# YdaS antitoxin nanobody: interface notes

## The starting design and how it sat

The target was the YdaS antitoxin of the YdaST toxin-antitoxin system from Pseudomonas, possibly only one domain of it. The binder was a nanobody, a single antibody domain that reaches its target mainly through three loops, CDR1, CDR2 and CDR3. Residues are numbered sequentially along each chain as shown.

Target sequence: MTFDEALKHFGSGKAIGDALGVSTSRVSQCRSSGGFSYPMQCVLEKESGGRLVASRQDVPSAESVKGAVG

Starting binder sequence: QVQLQESGGGLVQAGGSLRLSCAASGRTSGTAAVGWFRQAPGKEREFVAAVRWDSGRTYNADSVKGRFTISRDNAKNTVSLQMNSLKPEDTAVYYCAALEGDYSDDDDYDYWGQGTQVTVSS

In silico complex, binder last:
Amino acid sequence: MTFDEALKHFGSGKAIGDALGVSTSRVSQCRSSGGFSYPMQCVLEKESGGRLVASRQDVPSAESVKGAVG
Amino acid sequence: QVQLQESGGGLVQAGGSLRLSCAASGRTSGTAAVGWFRQAPGKEREFVAAVRWDSGRTYNADSVKGRFTISRDNAKNTVSLQMNSLKPEDTAVYYCAALEGDYSDDDDYDYWGQGTQVTVSS
Repeated sequence: MTFDEALKHFGSGKAIGDALGVSTSRVSQCRSSGGFSYPMQCVLEKESGGRLVASRQDVPSAESVKGAVG
Repeated sequence: QVQLQESGGGLVQAGGSLRLSCAASGRTSGTAAVGWFRQAPGKEREFVAAVRWDSGRTYNADSVKGRFTISRDNAKNTVSLQMNSLKPEDTAVYYCAALEGDYSDDDDYDYWGQGTQVTVSS
């Protein structure tokens, strides 16, 4: 799932944080990084009753962010 | 500060069982989850299972669902991974990791153990 899909399903950053067991600051960092890690997506899939689907394609790529610097 | 020490790794025959333990000393109310990851030679590290410390709710990767069971013991500050129906593809270094709720690190878990080797032979 993407960050926006999780936000639509759970309704707020706080609700996402409650599902993951993390602070809203940590949820905001996930948004800034381009989404959730695969472990976090597995948690959100279970907590959404399967309505959100964990996908490795939606995991932020460090190469797309850091590869240009070196 | 949380410190993680894995134990219980070893050599086991395919179809066998093994139980890993992780001692999570120094854990605080800020620790959201403790989990297991694994890395096979030449492969990327992958998620195996996690347990939320407060609720005891568990989560598993599809590759181990129905075969591996994660559990916690709050009195001992330990997390265990019961691995049943082991396959050669489960051969990897298994890492215990902790996720802190207020920590501002990357997408990964915040603290990591040194790892324990699990080898499954046919």

The starting design had no settled position on the target: the model gave no placement that could be trusted, so its contacts could not be read. Its CDR3 was strikingly acidic, with a run of aspartates from D105 to D108, while CDR2 carried two arginines, R52 and R57. Both the structures and the verdicts on this page came from computation; no affinity was measured, and whether any of these designs really binds is unknown.

## CDR2 and the acidic end of CDR3

The opening mutant combined R52V in CDR2 with D105W in CDR3. What R52 and D105 touched beforehand was unknown, because the starting design was not reliably placed. Together, the mutations were predicted to destabilize the complex, and the starting design stayed the incumbent. The mutant could not be placed either, so no contact explains the result. Both mutations swapped a charged side chain for an uncharged one, but their effects cannot be separated.

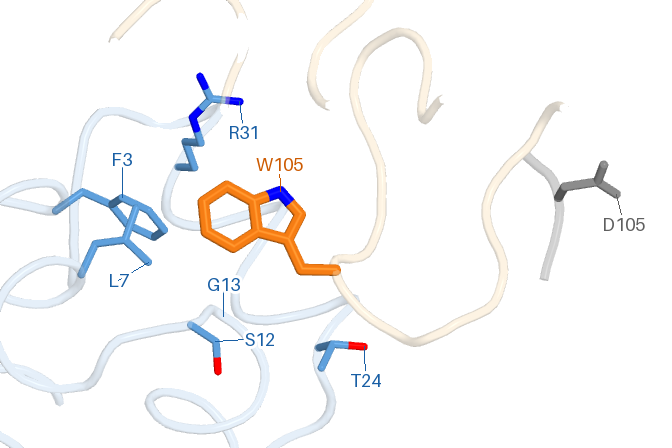
D105W with the old binder laid onto the new pose, the old side chain in gray, the new one in orange and target residues in blue, including F3, L7 and R31. Throughout, dashed lines are the polar contacts of just the one model drawn; the text counts only contacts that most of the models share.

Another mutant changed both CDR2 arginines, R52H and R57S, again with no readable contacts to start from. It was predicted to diminish binding, so the incumbent was kept. The new histidine and serine had no dependable position. Loss of positive charge may have contributed, since serine is neutral and histidine is mostly so near neutral pH, but the pair does not show which position mattered.

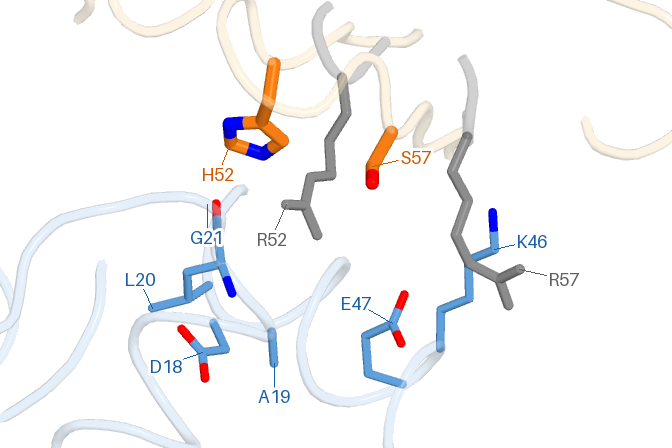
R52H and R57S in CDR2, drawn with target residues D18, A19, L20, G21, K46 and E47.

Y109R replaced a tyrosine just after the aspartate run, its earlier contacts likewise unknown. This single mutation was predicted to stabilize the complex, and the mutant became the incumbent. The model now offered a usable placement, although R109 itself held no lasting contact with the target. The contacts therefore do not explain the gain; the new positive charge may have offset some of the negative charge crowded nearby in the binder.

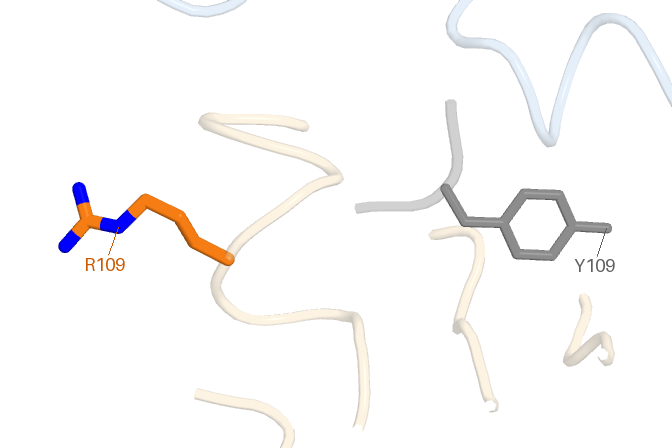
Y109R with the old binder laid onto the new pose; no target residue is close enough to be drawn.

## The middle of CDR3

With the incumbent now placed, D102 could be seen lying loosely near the target's S23, R26 and Q29, while S104 had no stable contact. One mutant carried D102Y and S104V together. Binding was predicted to diminish, and the incumbent remained. The mutant had no trustworthy pose, so new contacts could not be assigned. Losing a negative charge near R26 may have hurt, but S104V could equally have been responsible.

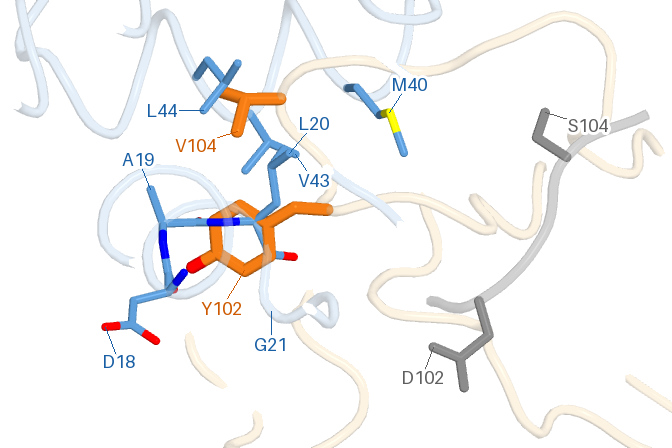
D102Y and S104V laid onto the earlier design's pose, with target residues including D18, L20, M40 and V43.

S104L then tested position 104 by itself, where the serine had made no lasting contact. The mutation was predicted to destabilize the complex, leaving the incumbent in place. Once more the placement was lost. A larger, greasy side chain probably did not suit this spot, a reading that also fits the earlier valine mutant without proving that valine caused its loss.

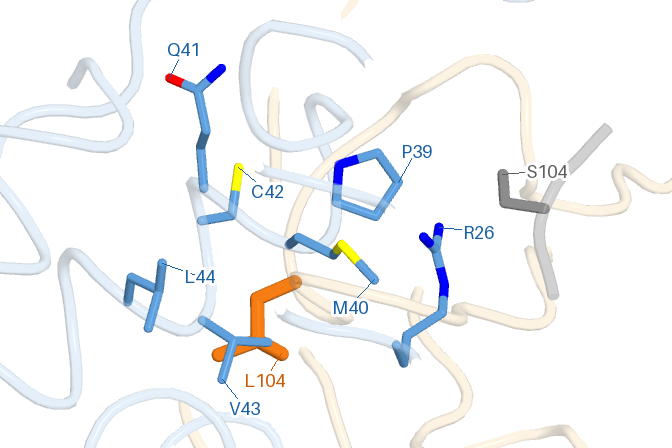
S104L laid onto the earlier design's pose, with target residues including R26, P39, M40 and V43.

D107N removed a negative charge from the aspartate run, at a residue with no stable target contact. Predicted binding was about unchanged, and the incumbent was retained. N107 did form a hydrogen bond to the target's S33. Asparagine is polar and suits a serine partner, but this one bond apparently added too little to matter.

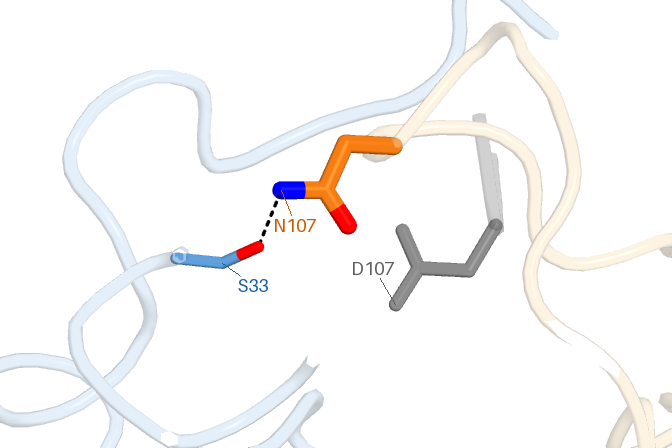
D107N with the old binder laid onto the new pose, with target residue S33.

Another mutant joined Y103E to S104G. Y103 had only grazed R26 and Q29, and S104 still had no lasting contact. The prediction was essentially level with the incumbent, which was not replaced. Neither E103 nor G104 found a stable partner. Little was probably lost because the old side chains had contributed so little, although opposing effects within the pair cannot be excluded.

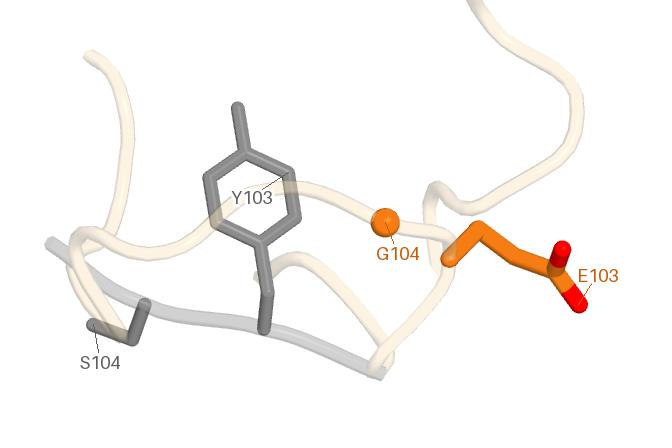
Y103E and S104G with the old binder laid onto the new pose; no target residue is close enough to be drawn.

## The start of CDR3 and the greasy patch

L99, at the start of CDR3, rested against the target's P39 and M40. The mutation L99F exchanged one greasy side chain for a larger, aromatic one. It was predicted to boost binding, and the mutant became the incumbent. F99 kept both partners and added L20, V22 and V43. Elsewhere, R52 came to rest on L20, and the backbone of S104 formed a hydrogen bond to Q29. The larger ring likely filled this nonpolar patch better.

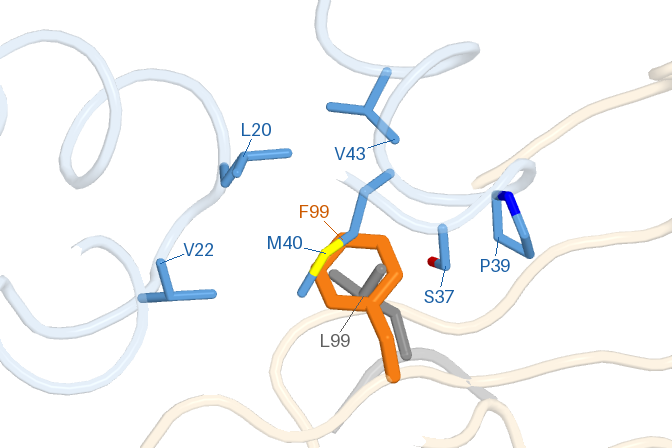
L99F, with target residues L20, V22, S37, P39, M40 and V43.

## CDR2 and CDR1 against the helices

By now R52 was well engaged: its side chain hydrogen-bonded to the backbone of D18 and A19, lay against L20 and formed a salt bridge with E47. D107 contributed a backbone hydrogen bond to Q29. A mutant changed both, as R52F and D107E. It was predicted to destabilize the complex strongly, so the incumbent stood. No reliable pose remained. Phenylalanine cannot replace arginine's charge or polar bonds, a likely reason for the loss, but D107E was not separated from it.

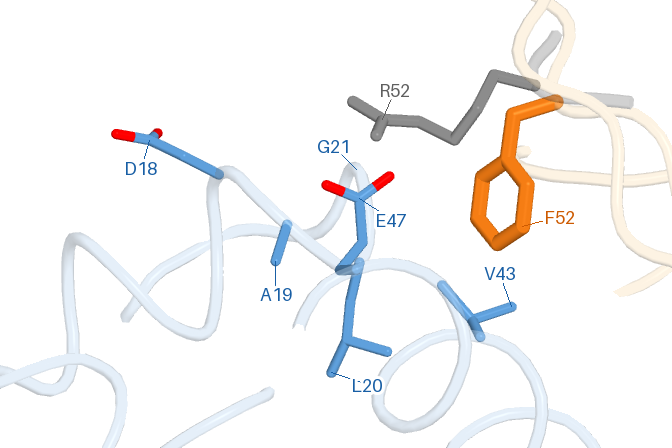
R52F, with target residues D18, A19, L20, G21, V43 and E47.

The next pair was A32V in CDR1 and Y59N in CDR2. A32 lay lightly against L20, G21 and V22; Y59 was pressed against V43, K46 and E47 and also hydrogen-bonded to E47. Predicted binding fell sharply, and the incumbent was kept. Neither new residue could be placed with confidence. Asparagine lacks the broad aromatic ring of tyrosine, which may have cost much of the CDR2 contact, yet A32V could also have contributed.

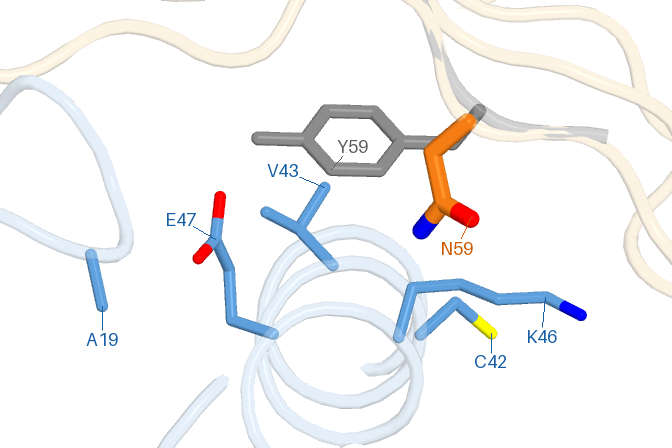
Y59N laid onto the earlier design's pose, with target residues A19, C42, V43, K46 and E47.

Two other CDR1 positions changed together in a mutant with G30S and A33V. Neither G30 nor A33 had a stable contact with the target. The pair was predicted to stabilize the complex, and the mutant became the incumbent. S30 still touched nothing lasting, while V33 made light contact with L20 and V43. A slightly larger nonpolar side chain suits those neighbors, but such a faint contact only partly explains the gain, and the share of G30S is unknown.

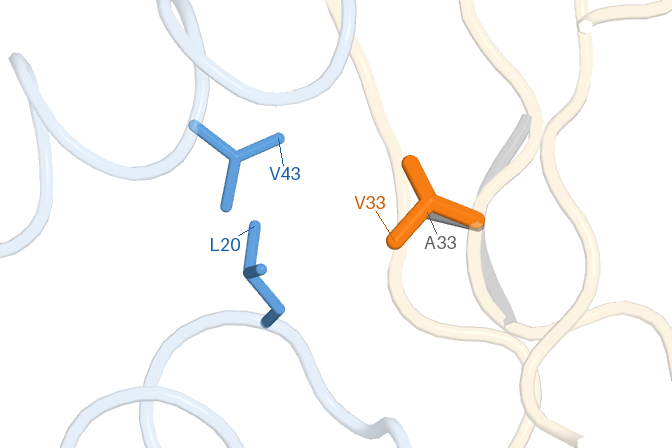
A33V, with target residues L20 and V43.

## Polar partners around Q29, S33 and E47

Y103 had by this point settled against Q29. Y103K replaced its aromatic ring with a flexible, positively charged chain. Predicted binding barely moved, and the incumbent was not replaced. K103 lay against S25 as well as Q29. The long chain could apparently cover the same polar surface, so an aromatic ring did not seem essential here.

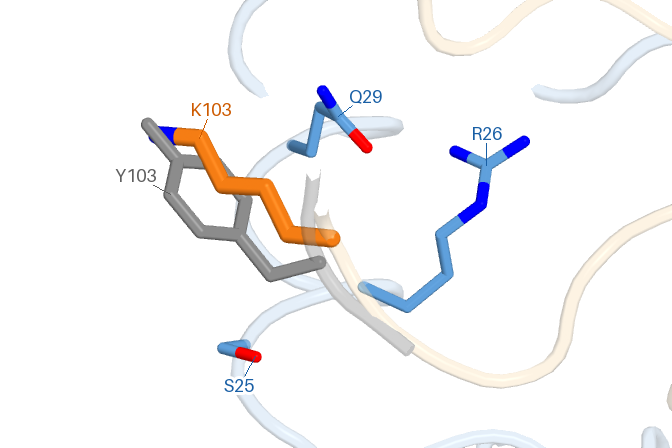
Y103K, with target residues S25, R26 and Q29.

Y59F removed only the hydroxyl group of a tyrosine that was packed against V43, K46 and E47 and hydrogen-bonded to E47. The mutant was predicted to bind about as well as the incumbent, which stayed in place. F59 kept the packing but lost the hydrogen bond, while R52 gained contact with G21 and gave up its salt bridge with E47. The aromatic ring probably supplied most of what mattered at position 59.

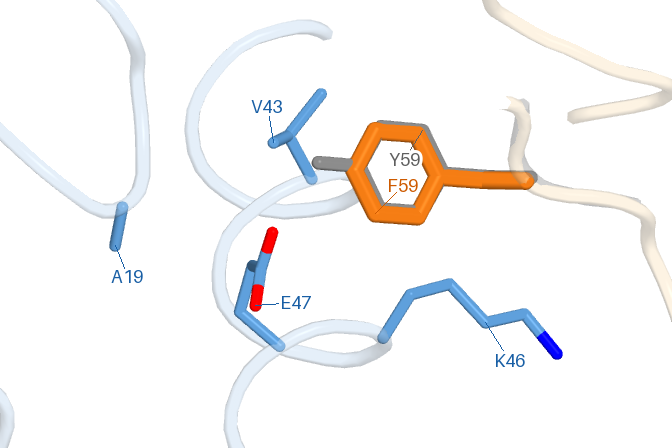
Y59F, with target residues A19, V43, K46 and E47.

D108, lying against Q29, was changed by D108Y. The result was predicted to be nearly neutral, and the incumbent held. Y108 turned to V65, nearer the target's C-terminal end. The nonpolar contact offered by the larger ring may have compensated for the contact lost at Q29.

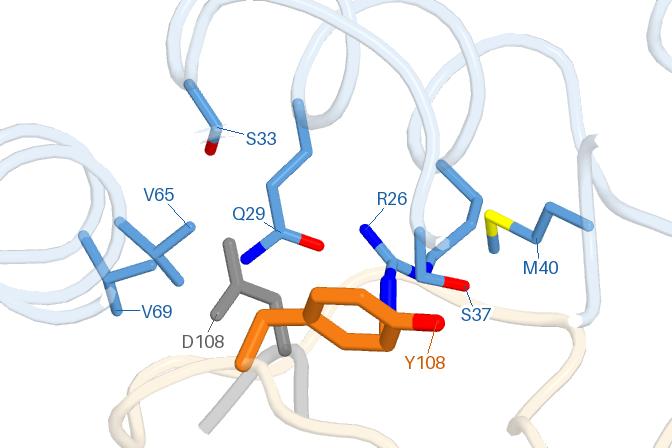
D108Y, with target residues including Q29, S33, V65 and V69.

A further mutant combined R52K with D110Y. R52 still held the backbone of D18 and A19, L20 and E47, while D110 hydrogen-bonded to S37 and lay against P39. Binding was predicted to diminish, and the incumbent was retained. K52 preserved all of arginine's listed contacts. Y110 instead lay against S37 and E63, and D107 moved against K66. The loss of D110's polar bond is therefore a plausible cause, though R52K was not cleared by a separate test.

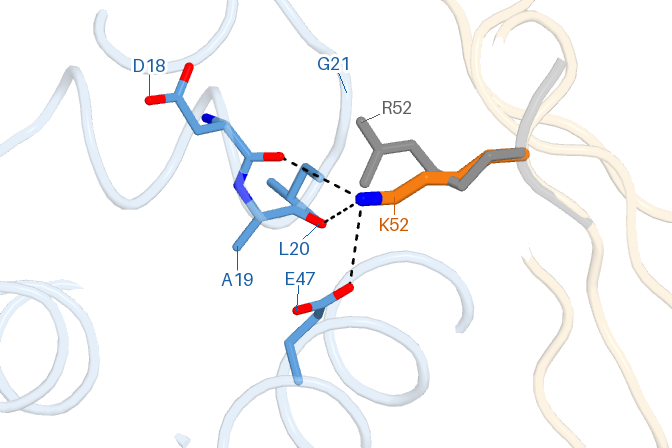
R52K, with target residues D18, A19, L20, G21 and E47.

## Support residues and position 99

V34M in CDR1 and W53L in CDR2 were made together, at positions without lasting target contacts. They were predicted to stabilize the complex, and this mutant became the incumbent. M34 and L53 still touched nothing stable. R52 gained contact with G21 and lost its salt bridge with E47, a mixed change that does not explain the improvement. An indirect effect within the binder is possible, but neither mutation can claim the credit.

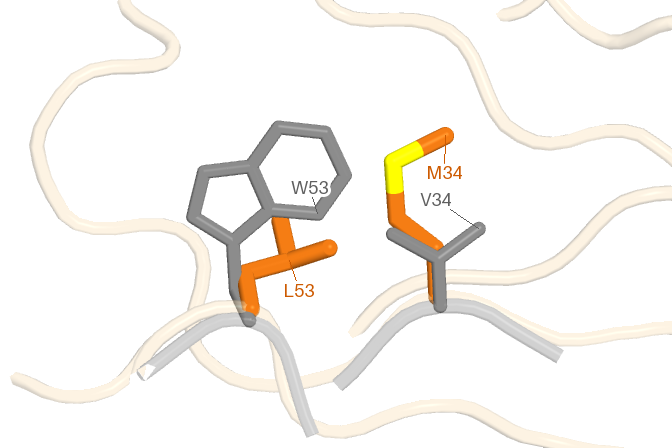
V34M and W53L; no target residue is close enough to be drawn.

F99M returned to position 99, where phenylalanine was packed among L20, V22, P39, M40 and V43. The mutation was predicted to destabilize the complex, so the incumbent kept F99. M99 reached only L20 and M40, and the backbone hydrogen bond from E100 to R26 disappeared. Methionine is greasy but lacks an aromatic ring, and it seemed to cover the patch less fully.

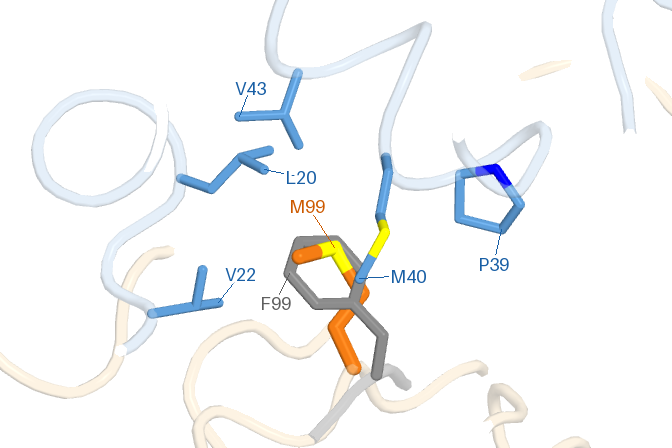
F99M, with target residues L20, V22, P39, M40 and V43.

Another mutant paired A32P with D102S. A32 made light contact with L20, G21 and V22, and D102 was loosely placed by S23, R26 and Q29. The pair was predicted to destabilize the complex severely, leaving the incumbent unchanged. Neither residue had a dependable position afterward. Proline is bulkier than alanine and serine lacks aspartate's charge, so either change could have done the damage.

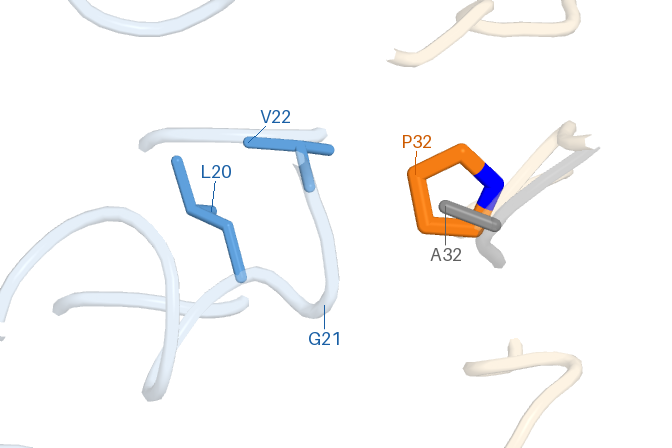
A32P, with target residues L20, G21 and V22.

F99W was tested together with D108Y. F99 still filled its nonpolar patch, while D108 lay against Q29 and hydrogen-bonded to S33. This mutant was predicted to diminish binding, and the incumbent survived. W99 stayed against L20, P39, M40 and V43 and gained a hydrogen bond to the backbone of L20, but lost V22. Y108 only skimmed R26; R52 lost its packing on L20, and E100 its backbone bond to R26. Since D108Y alone had been nearly neutral in an earlier incumbent, the larger tryptophan is the likelier culprit, though not a proven one.

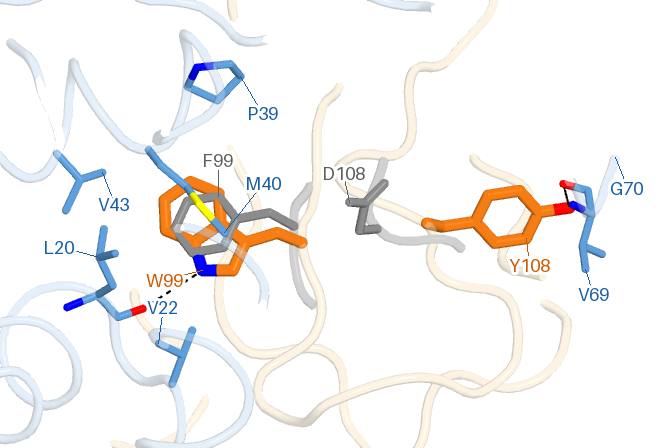
F99W and D108Y, with target residues including L20, V22, P39, M40 and V43.

## The final design

The overall best was the mutant that brought in V34M and W53L, on top of Y109R, L99F, G30S and A33V. It was predicted to bind far better than the starting design, and its modelled interface was confident.

Final binder sequence: QVQLQESGGGLVQAGGSLRLSCAASGRTSSTAVMGWFRQAPGKEREFVAAVRLDSGRTYNADSVKGRFTISRDNAKNTVSLQMNSLKPEDTAVYYCAAFEGDYSDDDDRDYWGQGTQVTVSS

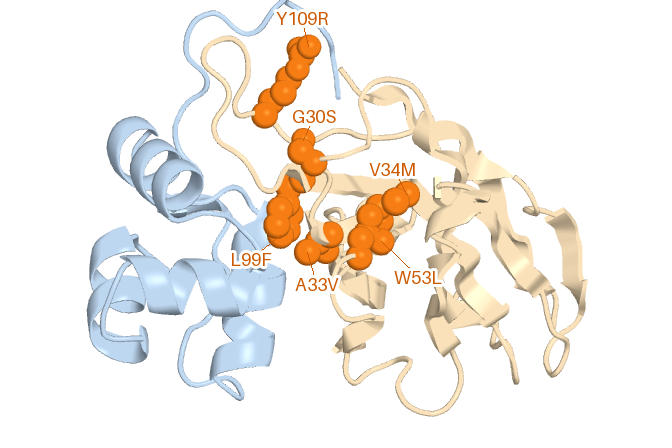
The whole final complex, with the target in pale blue, the binder in pale orange and the side chains that differ from the start as orange spheres.

## What this target wants from a binder

The predictions favored a greasy center with polar contacts around it. At the center, position 99 called for phenylalanine, set among the target's L20, V22, P39, M40 and V43. Leucine and methionine were predicted to be weaker there, and tryptophan also lost ground, though it was tested only alongside D108Y.

In CDR2, arginine was the favored choice at position 52, where it reached the backbone of D18 and A19 and packed on L20 and G21. Every replacement tested came with another mutation, and lysine kept the same contacts, so the need for arginine itself remains uncertain. Position 59 wanted an aromatic ring against V43, K46 and E47; phenylalanine served about as well as tyrosine. R57 formed a salt bridge with E47 in the final model, but its only replacement was paired with R52H.

Along CDR3, D110 bonded to S37 and packed on P39, making a small polar, acidic side chain the cautious choice. D108 met Q29 and S33 but tolerated tyrosine when changed alone. Position 103 was permissive, while position 104 is best kept small, since leucine was predicted to hurt. Keeping D102 near R26 and alanine at position 32 is prudent, although every change at either came in a pair. Arginine at position 109 helped without touching the target, a reminder that contacts do not explain every gain.

The framework also took part. F37, F47 and W112 covered nonpolar portions of the surface, while E44 and D62 formed salt bridges with R56 and K46. None of these was tested, so preserving them is a sensible default rather than a demonstrated need. The main things to avoid are bulky greasy side chains at position 104, loss of the ring at position 59, and a poorer fit at position 99.